# Antibody side chains against a tautomerase family protein

The target, a tautomerase family protein from Pseudomonadota: MPLVRIDLHAATTDAFRATVGDVIYDAMRATLNVPEDDRFQVFHQHSSSELMLDPTYLGIARSEACLVIQVTLSTGRTVAMKQAFYKAVADGLHQRLDLRREDVFISLVEVAKENWSFGNGIAQYVDPA

The starting antibody Fv, numbered sequentially along its heavy (HC) and light (LC) chains: VH: QVQLVQSGGGLVKPGGSLRLSCAASGFTIRKAFMSWIRQAPGKGLEWVSDISANSGSTEYADFVKGRLTISRDNVKNSMYLHMNSLRVEDTAVYYCARDEALYLVWGQGTLVTVSA VL: EIVMTQSPGTLSLSPGETATLSCRASQMIAPNFVAWYQQRRGQAPRLLIYGMSKRYTDTPDRFRGSGSGTDFILTISRLEPEDFAVYYCQYTLRLPLTFGQGTKLEIK

The predicted pose of the binder on its target:
Amino acid sequence: MPLVRIDLHAATTDAFRATVGDVIYDAMRATLNVPEDDRFQVFHQHSSSELMLDPTYLGIARSEACLVIQVTLSTGRTVAMKQAFYKAVADGLHQRLDLRREDVFISLVEVAKENWSFGNGIAQYVDPA
Amino acid sequence: QVQLVQSGGGLVKPGGSLRLSCAASGFTIRKAFMSWIRQAPGKGLEWVSDISANSGSTEYADFVKGRLTISRDNVKNSMYLHMNSLRVEDTAVYYCARDEALYLVWGQGTLVTVSA
Amino acid sequence: EIVMTQSPGTLSLSPGETATLSCRASQMIAPNFVAWYQQRRGQAPRLLIYGMSKRYTDTPDRFRGSGSGTDFILTISRLEPEDFAVYYCQYTLRLPLTFGQGTKLEIK
């Protein structure tokens, strides 16, 4: 079960954000063994003072269209799976939205099964109903 | 193929009301991001309103001031612009459009004339 | 809000010439979200260029988009009679959706 946070500059269109979400979900399906009907995405839109990205860190020039994508997911994915995911997201956003690959920033946060509660105050991955 | 067929325009007096219709074919309107754009005679293009896919969240240009309301009917696969308290300056061709994120796909336009 | 300003307002040329239409953004924008539309008299706008430089289906190759930063250009080579119309640029990434005020390309 991955939880995705997407941070971007304010006032993007709904069509743009919907397409971003579709690409990320399809990439998770293709590369991270995410099942159907397991899609949790939170978009955060920011003023310029609330989203400050280094314009050239590691020699990568970033534009105002840069997306910061954080995925919280369970442990167990390999380095190869994660590398395939980064590529699939960048390629998909480029294909669908003409987004430059330099504008796709991804961070993964792996967590243990006990660190999830999907509701009802229960750790469903530890205490099945 | 994606098509947008508009209707519902005409002549109306100031203060009057009108409903513009935009029938979609070739796609499911519930899954689409839709816009209204207007063009006063001899003038440029001006964004009026958006409605989002699924939830139906709406956005409006500042000049609308609560007088124009966008809606959709997923059963009829159609979008509407409900126009109230019309003013002479609302005289324009009104276009419905599908927002493809990188560009718009336009309907044929509907003329609304507001005059005494 | 990002304002798109087009110049010139009117451009008078003859068939066979090359037209250069300018569109300026009020601030630095992501260039891949610039679109260009053609509007012939009495018709709806139609898409010509999206993603700053990508031609839409059936757009002739004499139409070329370019630019960076705040400055974007539509170039129309070997002008044909049907090319004399009004052209609009648009920034597609943000709301409100903003269009340039248009450049009318007319026969000299």
């Amino acid at each position: 079960m991955p939880l995705v946070r997407i941070d971007l500059h304010a006032a993007t269109t709904d069509a743009f954000r919907a397409t971003v979400g579709d690409v990320i979900y399809d990439a998770m399906r293709a590369t991270l063994n995410v099942p159907e009907d397991d899609r949790f995405q939170v978009f955060h839109q920011h003023s310029s003072s609330e989203l400050m990205l280094d314009p050239t860190y590691l020699g990568i020039a970033r534009s105002e269209a840069c997306l910061v994508i954080q995925v919280t997911l369970s442990t167990g994915r390999t380095v190869a799976m994660k590398q395939a995911f980064y590529k699939a997201v960048a390629d998909g956003l480029h294909q669908r939205l003409d987004l430059r690959r330099e504008d796709v920033f991804i961070s993964l946060v792996e967590v243990a099964k006990e660190n999830w509660s999907f509701g009802n105050g229960i750790a469903q991955y530890v205490d099945p109903a | 193929q994606v098509q947008l067929v508009q209707s519902g325009g005409g002549l109306v007096k100031p203060g009057g009301s009108l409903r513009l219709s935009c029938a979609a074919s070739g796609f499911t309107i519930r899954k689409a991001f839709m816009s209204w754009i207007r063009q006063a005679p001899g003038k440029g293009l001006e964004w009026v309103s958006d409605i989002s896919a699924n939830s139906g969240s709406t956005e409006y240009a500042d000049f609308v001031k609560g007088r124009l309301t966008i809606s959709r009917d997923n059963v009829k696969n159609s979008m509407y612009l409900h126009m109230n308290s019309l003013r002479v300056e609302d005289t324009a061709v009104y276009y419905c459009a599908r927002d493809e994120a990188l560009y718009l796909v336009w309907g044929q336009g509907t003329l609304v004339t507001v005059s005494a | 809000e990002i304002v798109m300003t087009q110049s010139p307002g009117t451009l008078s040329l003859s068939p066979g010439e090359t037209a250069t239409l300018s569109c300026r953004a009020s601030q630095m924008i992501a260039p891949n979200f610039v679109a260009w539309y053609q509007q012939r008299r009495g018709q709806a706008p139609r898409l010509l260029i999206y993603g700053m430089s990508k031609r839409y289906t059936d757009t002739p190759d004499r139409f070329r988009g370019s630019g960076s930063g705040t400055d974007f250009i539509l170039t129309i080579s070997r002008l044909e009679p049907e090319d004399f119309a009004v052209y609009y640029c648009q920034y597609t990434l943000r709301l409100p959706l903003t269009f340039g005020q248009g450049t009318k390309l007319e026969i000299k």

All structures and binding effects here come from computation, not experiment.

## Around target A10–A18

Problem: What does HC S52→R / HC N54→K / LC L95→H do?

Solution: Predicted binding is stronger, and this mutant becomes the template for further changes. HC R52 adds a salt bridge to target D14, where serine only packed. HC 54 stays out of steady contact, and LC H95 keeps leucine's contacts with target A11 and T13. The charge pair plausibly helps, though it is not tested alone.

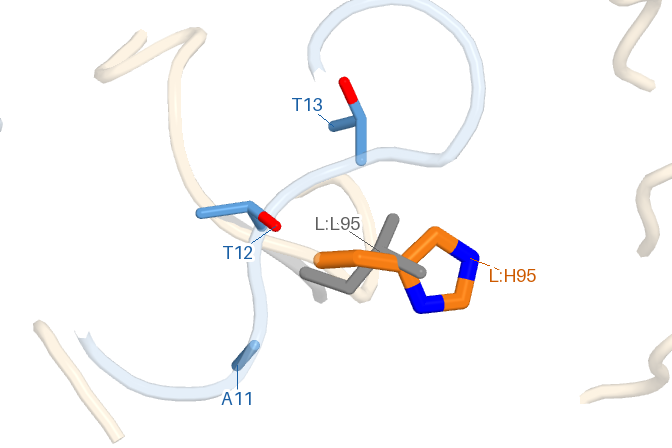
LC L95→H beside target A11–T13, with the old side chain gray, the new one orange and the target blue. Only one of the repeated predictions is pictured each time, with dashes for its possible hydrogen bonds; the text counts only contacts that most of the models share.

Problem: How does LC R94→M fare?

Solution: It is expected to hurt badly. Arginine hydrogen-bonds to the target A10 backbone, packs against A11 and pairs with E64, whereas the mutant has no reliable binding pose. Methionine is long but uncharged and donates no side-chain hydrogen bond, so length alone seems insufficient.

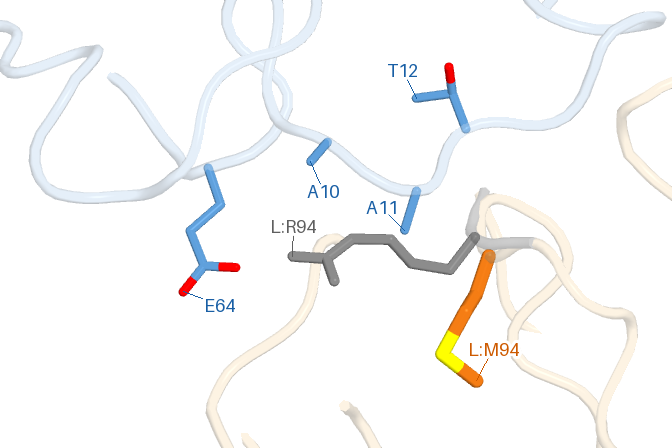
LC R94→M beside target A10–T12 and E64.

Problem: What follows from HC F33→Y / HC D99→V / LC F33→A?

Solution: Predicted binding is much weaker, with no dependable pose. In the template, both HC residues touch target A15, while LC F33 meets target F16, A65 and L99. Removing that LC ring may cost hydrophobic packing, but any of the changes could contribute.

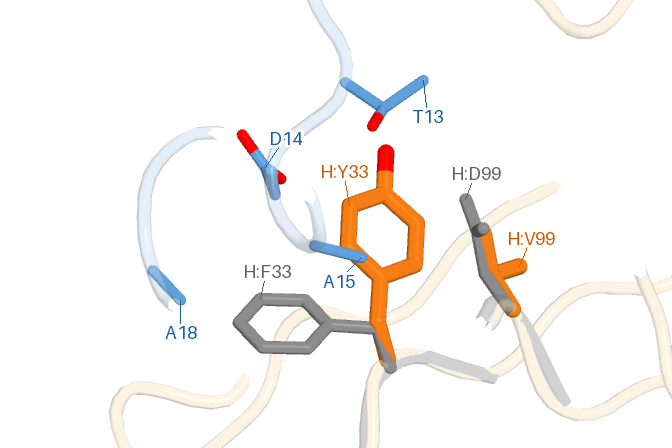
HC F33→Y / HC D99→V overlaid on the template's pose, near target T13–A15 and A18.

Problem: What about LC R94→S?

Solution: This is predicted to impair binding severely, and the antibody cannot be placed confidently. Serine can donate a hydrogen bond, but it is neutral and probably too short to replace arginine at the target A10 backbone.

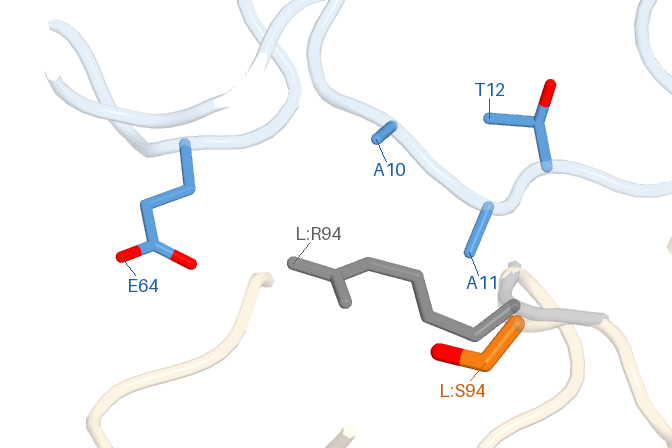
LC R94→S beside target A10–T12 and E64.

Problem: How does HC F33→Q / LC L93→F / LC R94→Q compare?

Solution: It is expected to hurt greatly. The changes remove a ring lying against the target's D14–A18 helix, enlarge a leucine beside target F16 and neutralize the arginine. Without a trustworthy pose, their effects cannot be traced.

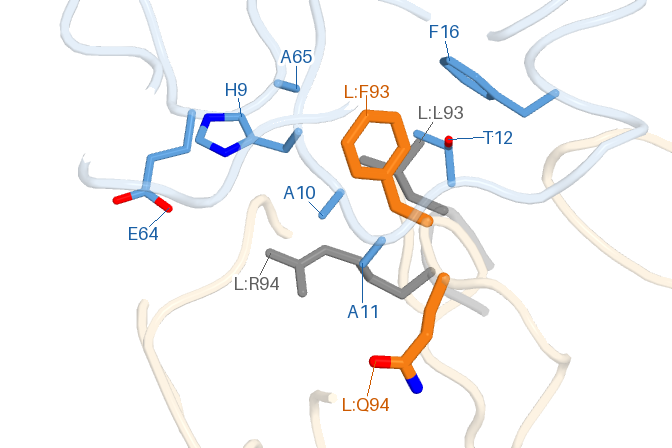
LC L93→F / LC R94→Q near target H9–T12, F16, E64 and A65.

## Around target F16 and D98

Problem: What does LC N32→Y do?

Solution: Predicted binding is far weaker, and no convincing complex emerges. Asparagine hydrogen-bonds to the target D98 backbone. The much larger tyrosine probably cannot put its polar group in the same place.

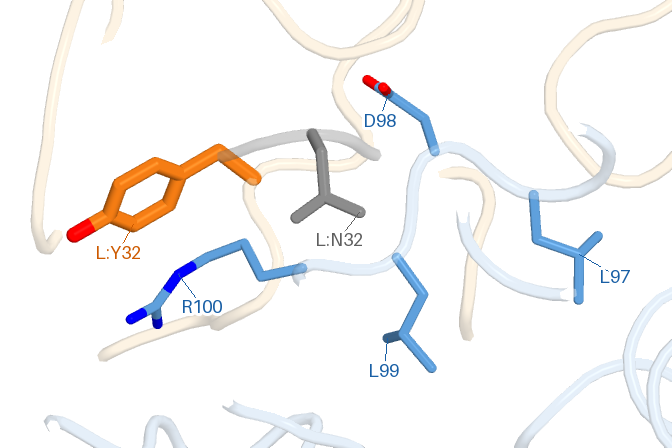
LC N32→Y beside target L97–R100.

Problem: What comes of LC F33→I / LC L93→I / LC R94→I?

Solution: The combination is expected to hurt. LC I33 gives up the ring's packing against target F16, A65 and L99. LC I93 still holds target T13 and F16, but LC I94 only grazes the target, without arginine's polar bonds. The losses at LC 33 and 94 are the likelier causes.

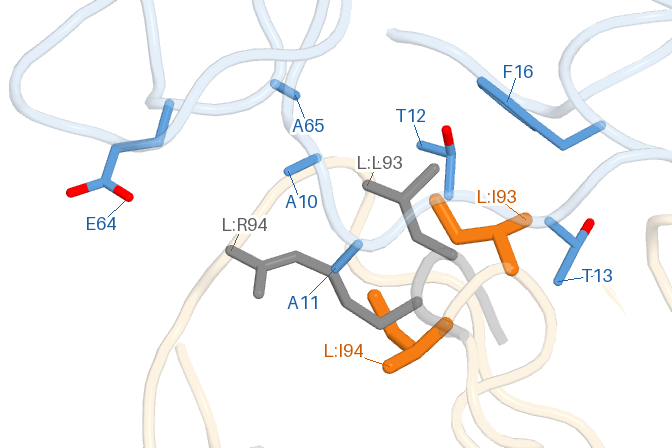
LC L93→I / LC R94→I near target A10–T13, F16, E64 and A65.

Problem: How does LC P31→Y / LC G51→S / LC L93→I fare?

Solution: It is predicted to improve binding and becomes the template. LC S51 hydrogen-bonds to target D98, which glycine hardly reached. LC Y31 makes no steady contact, and LC I93 retains target T13 and F16 while releasing T12 and A65. The new hydroxyl may explain the gain, though it is not isolated. LC Y91 and LC R94 lose their bonds to target E64, suggesting these are dispensable.

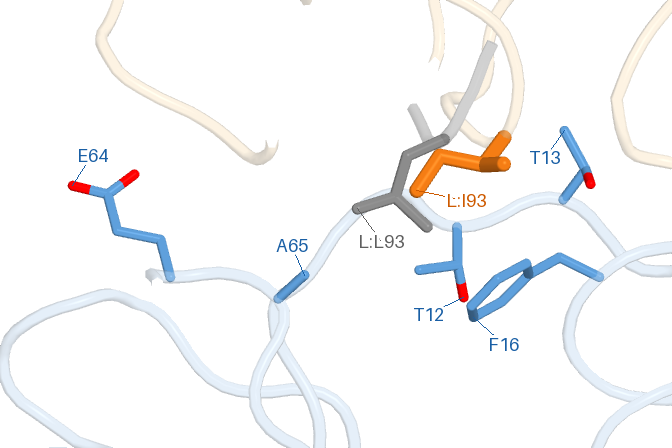
LC L93→I beside target T12, T13, F16, E64 and A65.

Problem: What about HC L102→F / LC I29→V / LC I93→S?

Solution: Much weaker binding is predicted, with the pose uncertain. HC L102 lies against target L97 and D98, where a ring might crowd, and serine offers target F16 less hydrophobic surface than isoleucine. LC I29 has no steady contact to lose.

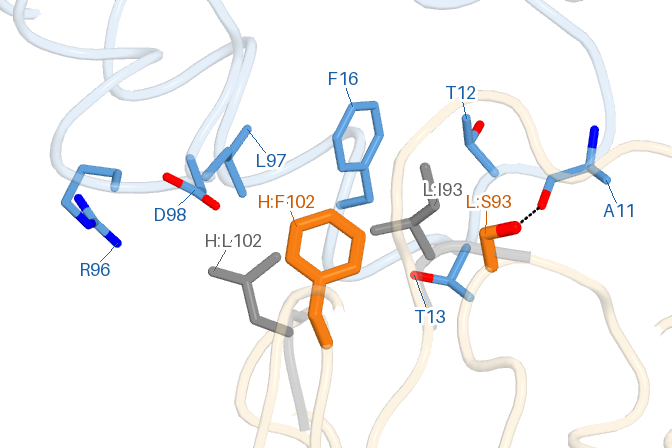
LC I93→S / HC L102→F near target A11–T13, F16 and R96–D98.

Problem: What follows from HC D99→L / HC L102→T / LC S51→W?

Solution: These changes are expected to hurt severely, leaving no reliable pose. Tryptophan may not fit where serine bonds to target D98. The HC changes also alter residues touching target A15 and L97, so the cause remains open.

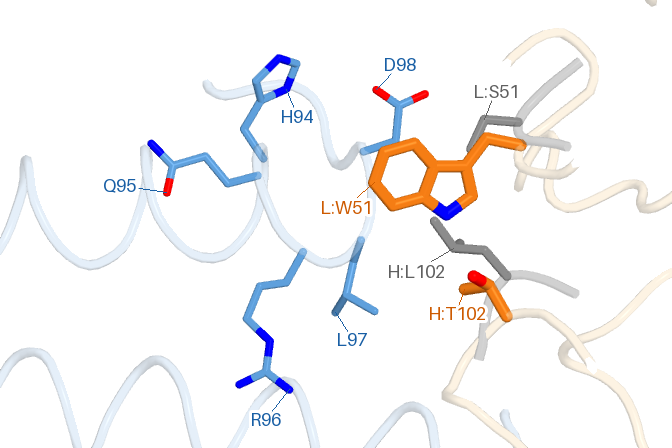
LC S51→W / HC L102→T beside target H94–D98.

## The light chain at target H9–T13, E64 and D98

Problem: What does LC M28→K do?

Solution: Predicted binding is about the same, so the template stays. Both side chains only brush target E64. Although lysine brings the opposite charge, no salt bridge forms.

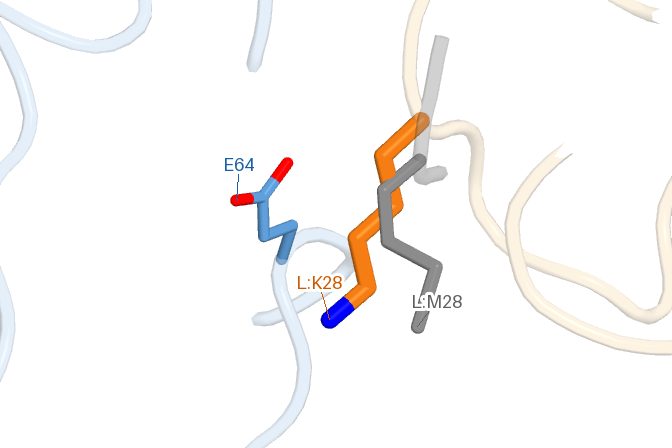
LC M28→K near target E64.

Problem: How does LC K54→N / LC R94→I / LC H95→L compare?

Solution: It is predicted to impair binding. LC N54 trades a salt bridge with target D98 for a hydrogen bond, and LC I94 still touches target A11 but loses the A10 bond. LC L95 preserves the backbone bond to target A11. Either lost polar interaction could be responsible.

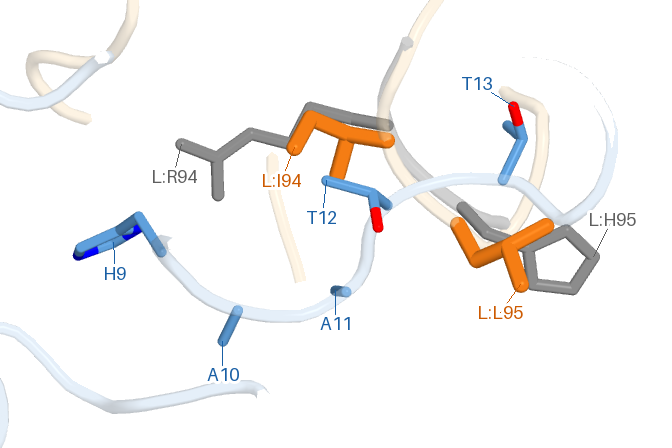
LC R94→I / LC H95→L beside target H9–T13.

Problem: What comes of LC R94→P?

Solution: Predicted binding is far weaker. Proline loses the contacts with target A10 and A11, and neighboring LC H95 loses its backbone bond to target A11. The rigid ring probably distorts the loop, and new contacts from LC A30 and LC Y31 do not compensate.

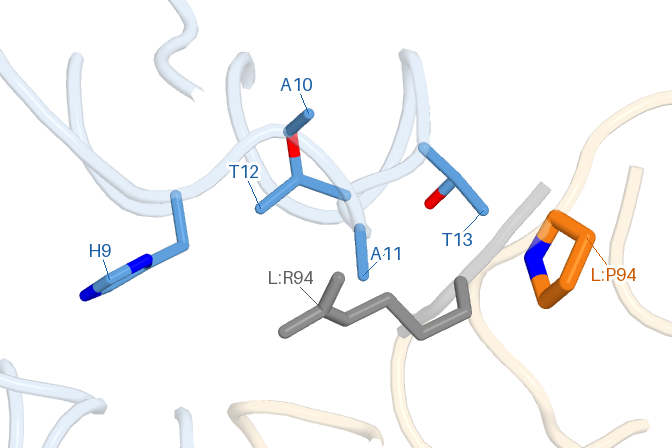
LC R94→P beside target H9–T13.

Problem: What about LC Y50→E / LC I93→N / LC R94→N?

Solution: This mutant is expected to hurt binding greatly and yields no credible pose. The asparagines may be too polar for target F16 and too short for target A10, while the framework glutamate could repel nearby target D98.

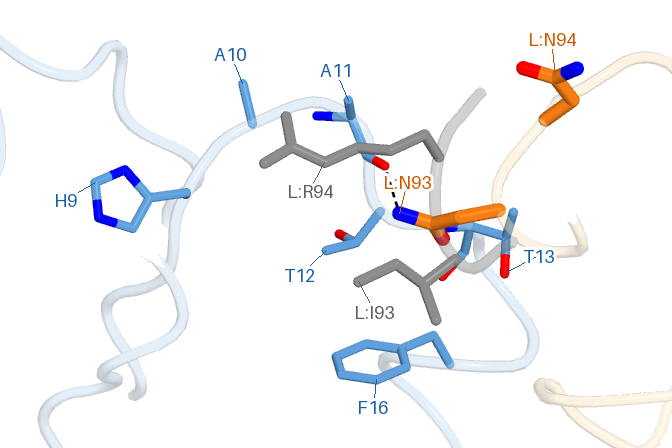
LC I93→N / LC R94→N near target H9–T13 and F16.

Problem: How does LC R94→K fare?

Solution: It is expected to help, and the mutant becomes the template. Lysine keeps the target A10 backbone bond and A11 packing, and adds a hydrogen bond to target H9. LC I29 also settles against target H9, E64 and A65. Lysine's smaller charged tip may fit this site better than arginine's broad one.

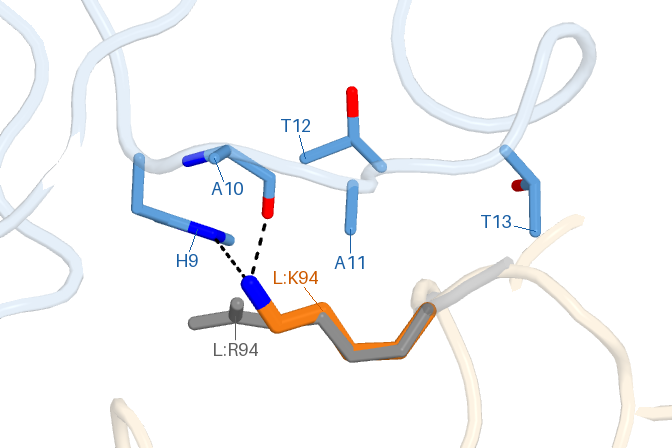
LC R94→K beside target H9–T13.

Problem: What follows from LC Y56→F / LC K94→M / LC L97→Q?

Solution: Weaker binding is predicted. Methionine loses the hydrogen bonds to target H9 and A10, and LC I29 withdraws from target E64 and A65. LC 56 and 97 have little or no contact before or after, which points to the missing lysine without proving it responsible.

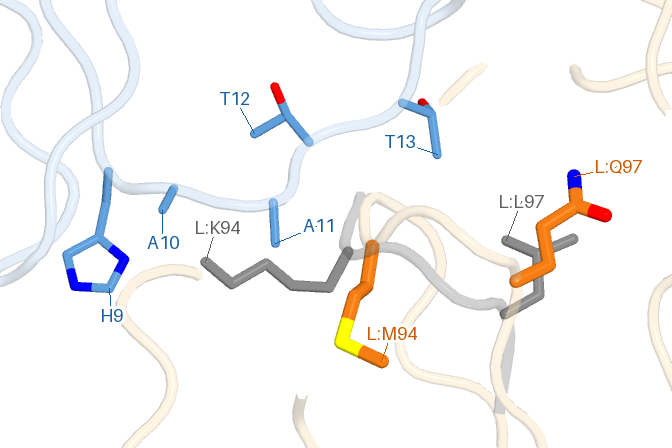
LC K94→M / LC L97→Q near target H9–T13.

Problem: What does HC A101→L / LC Y50→V / LC S51→F do?

Solution: It is predicted to impair binding sharply, leaving the pose unresolved. Small residues against target A15 and D98 become bulky, and serine's hydroxyl disappears. Crowding and a lost hydrogen bond are plausible causes, while LC Y50 has no steady contact in the template.

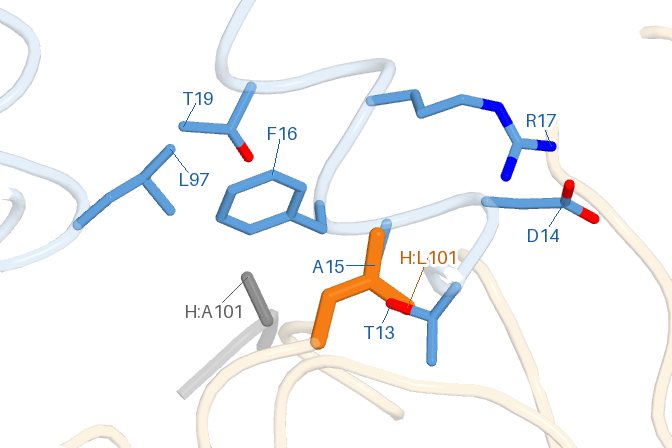
HC A101→L overlaid on the template's pose, near target T13–R17, T19 and L97.

## The whole interface

The best design carries HC S52→R / HC N54→K / LC P31→Y / LC G51→S / LC L93→I / LC R94→K / LC L95→H. Its predicted binding is much stronger than the starting antibody's, and its interface is modelled with moderate confidence.

Its sequence: VH: QVQLVQSGGGLVKPGGSLRLSCAASGFTIRKAFMSWIRQAPGKGLEWVSDIRAKSGSTEYADFVKGRLTISRDNVKNSMYLHMNSLRVEDTAVYYCARDEALYLVWGQGTLVTVSA VL: EIVMTQSPGTLSLSPGETATLSCRASQMIAYNFVAWYQQRRGQAPRLLIYSMSKRYTDTPDRFRGSGSGTDFILTISRLEPEDFAVYYCQYTIKHPLTFGQGTKLEIK

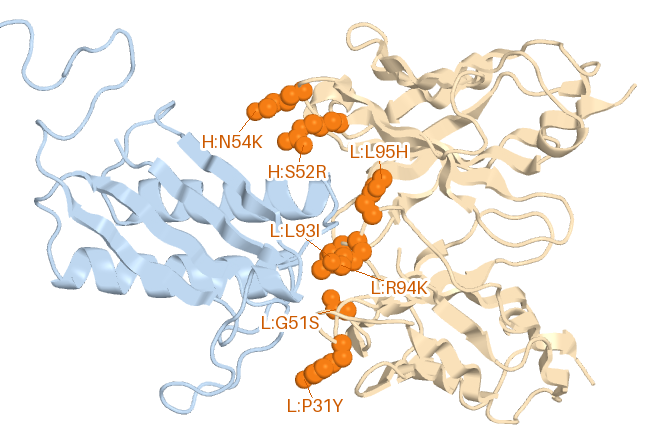
The final complex, with the target pale blue, the antibody pale orange and the changed side chains as orange spheres.

The predictions most clearly favor a long, positively charged hydrogen-bond donor at LC 94, preferably lysine, facing target H9 and A10. Beside it, they favor isoleucine or leucine at LC 93 against target F16, with the backbone bonds from LC 93 and 95 intact.

Around target D98, they favor compact polar residues, LC N32 and LC S51, supported by positive LC K54. HC R52 similarly complements target D14. HC F33, HC A101, HC L102 and LC F33 supply nonpolar packing. Apart from LC N32, the evidence for these residues comes from combined changes.

The models argue against neutral residues at LC 94, including proline, and against tyrosine at LC 32. Less directly, they disfavor bulky rings at LC 51 and small polar residues at LC 93.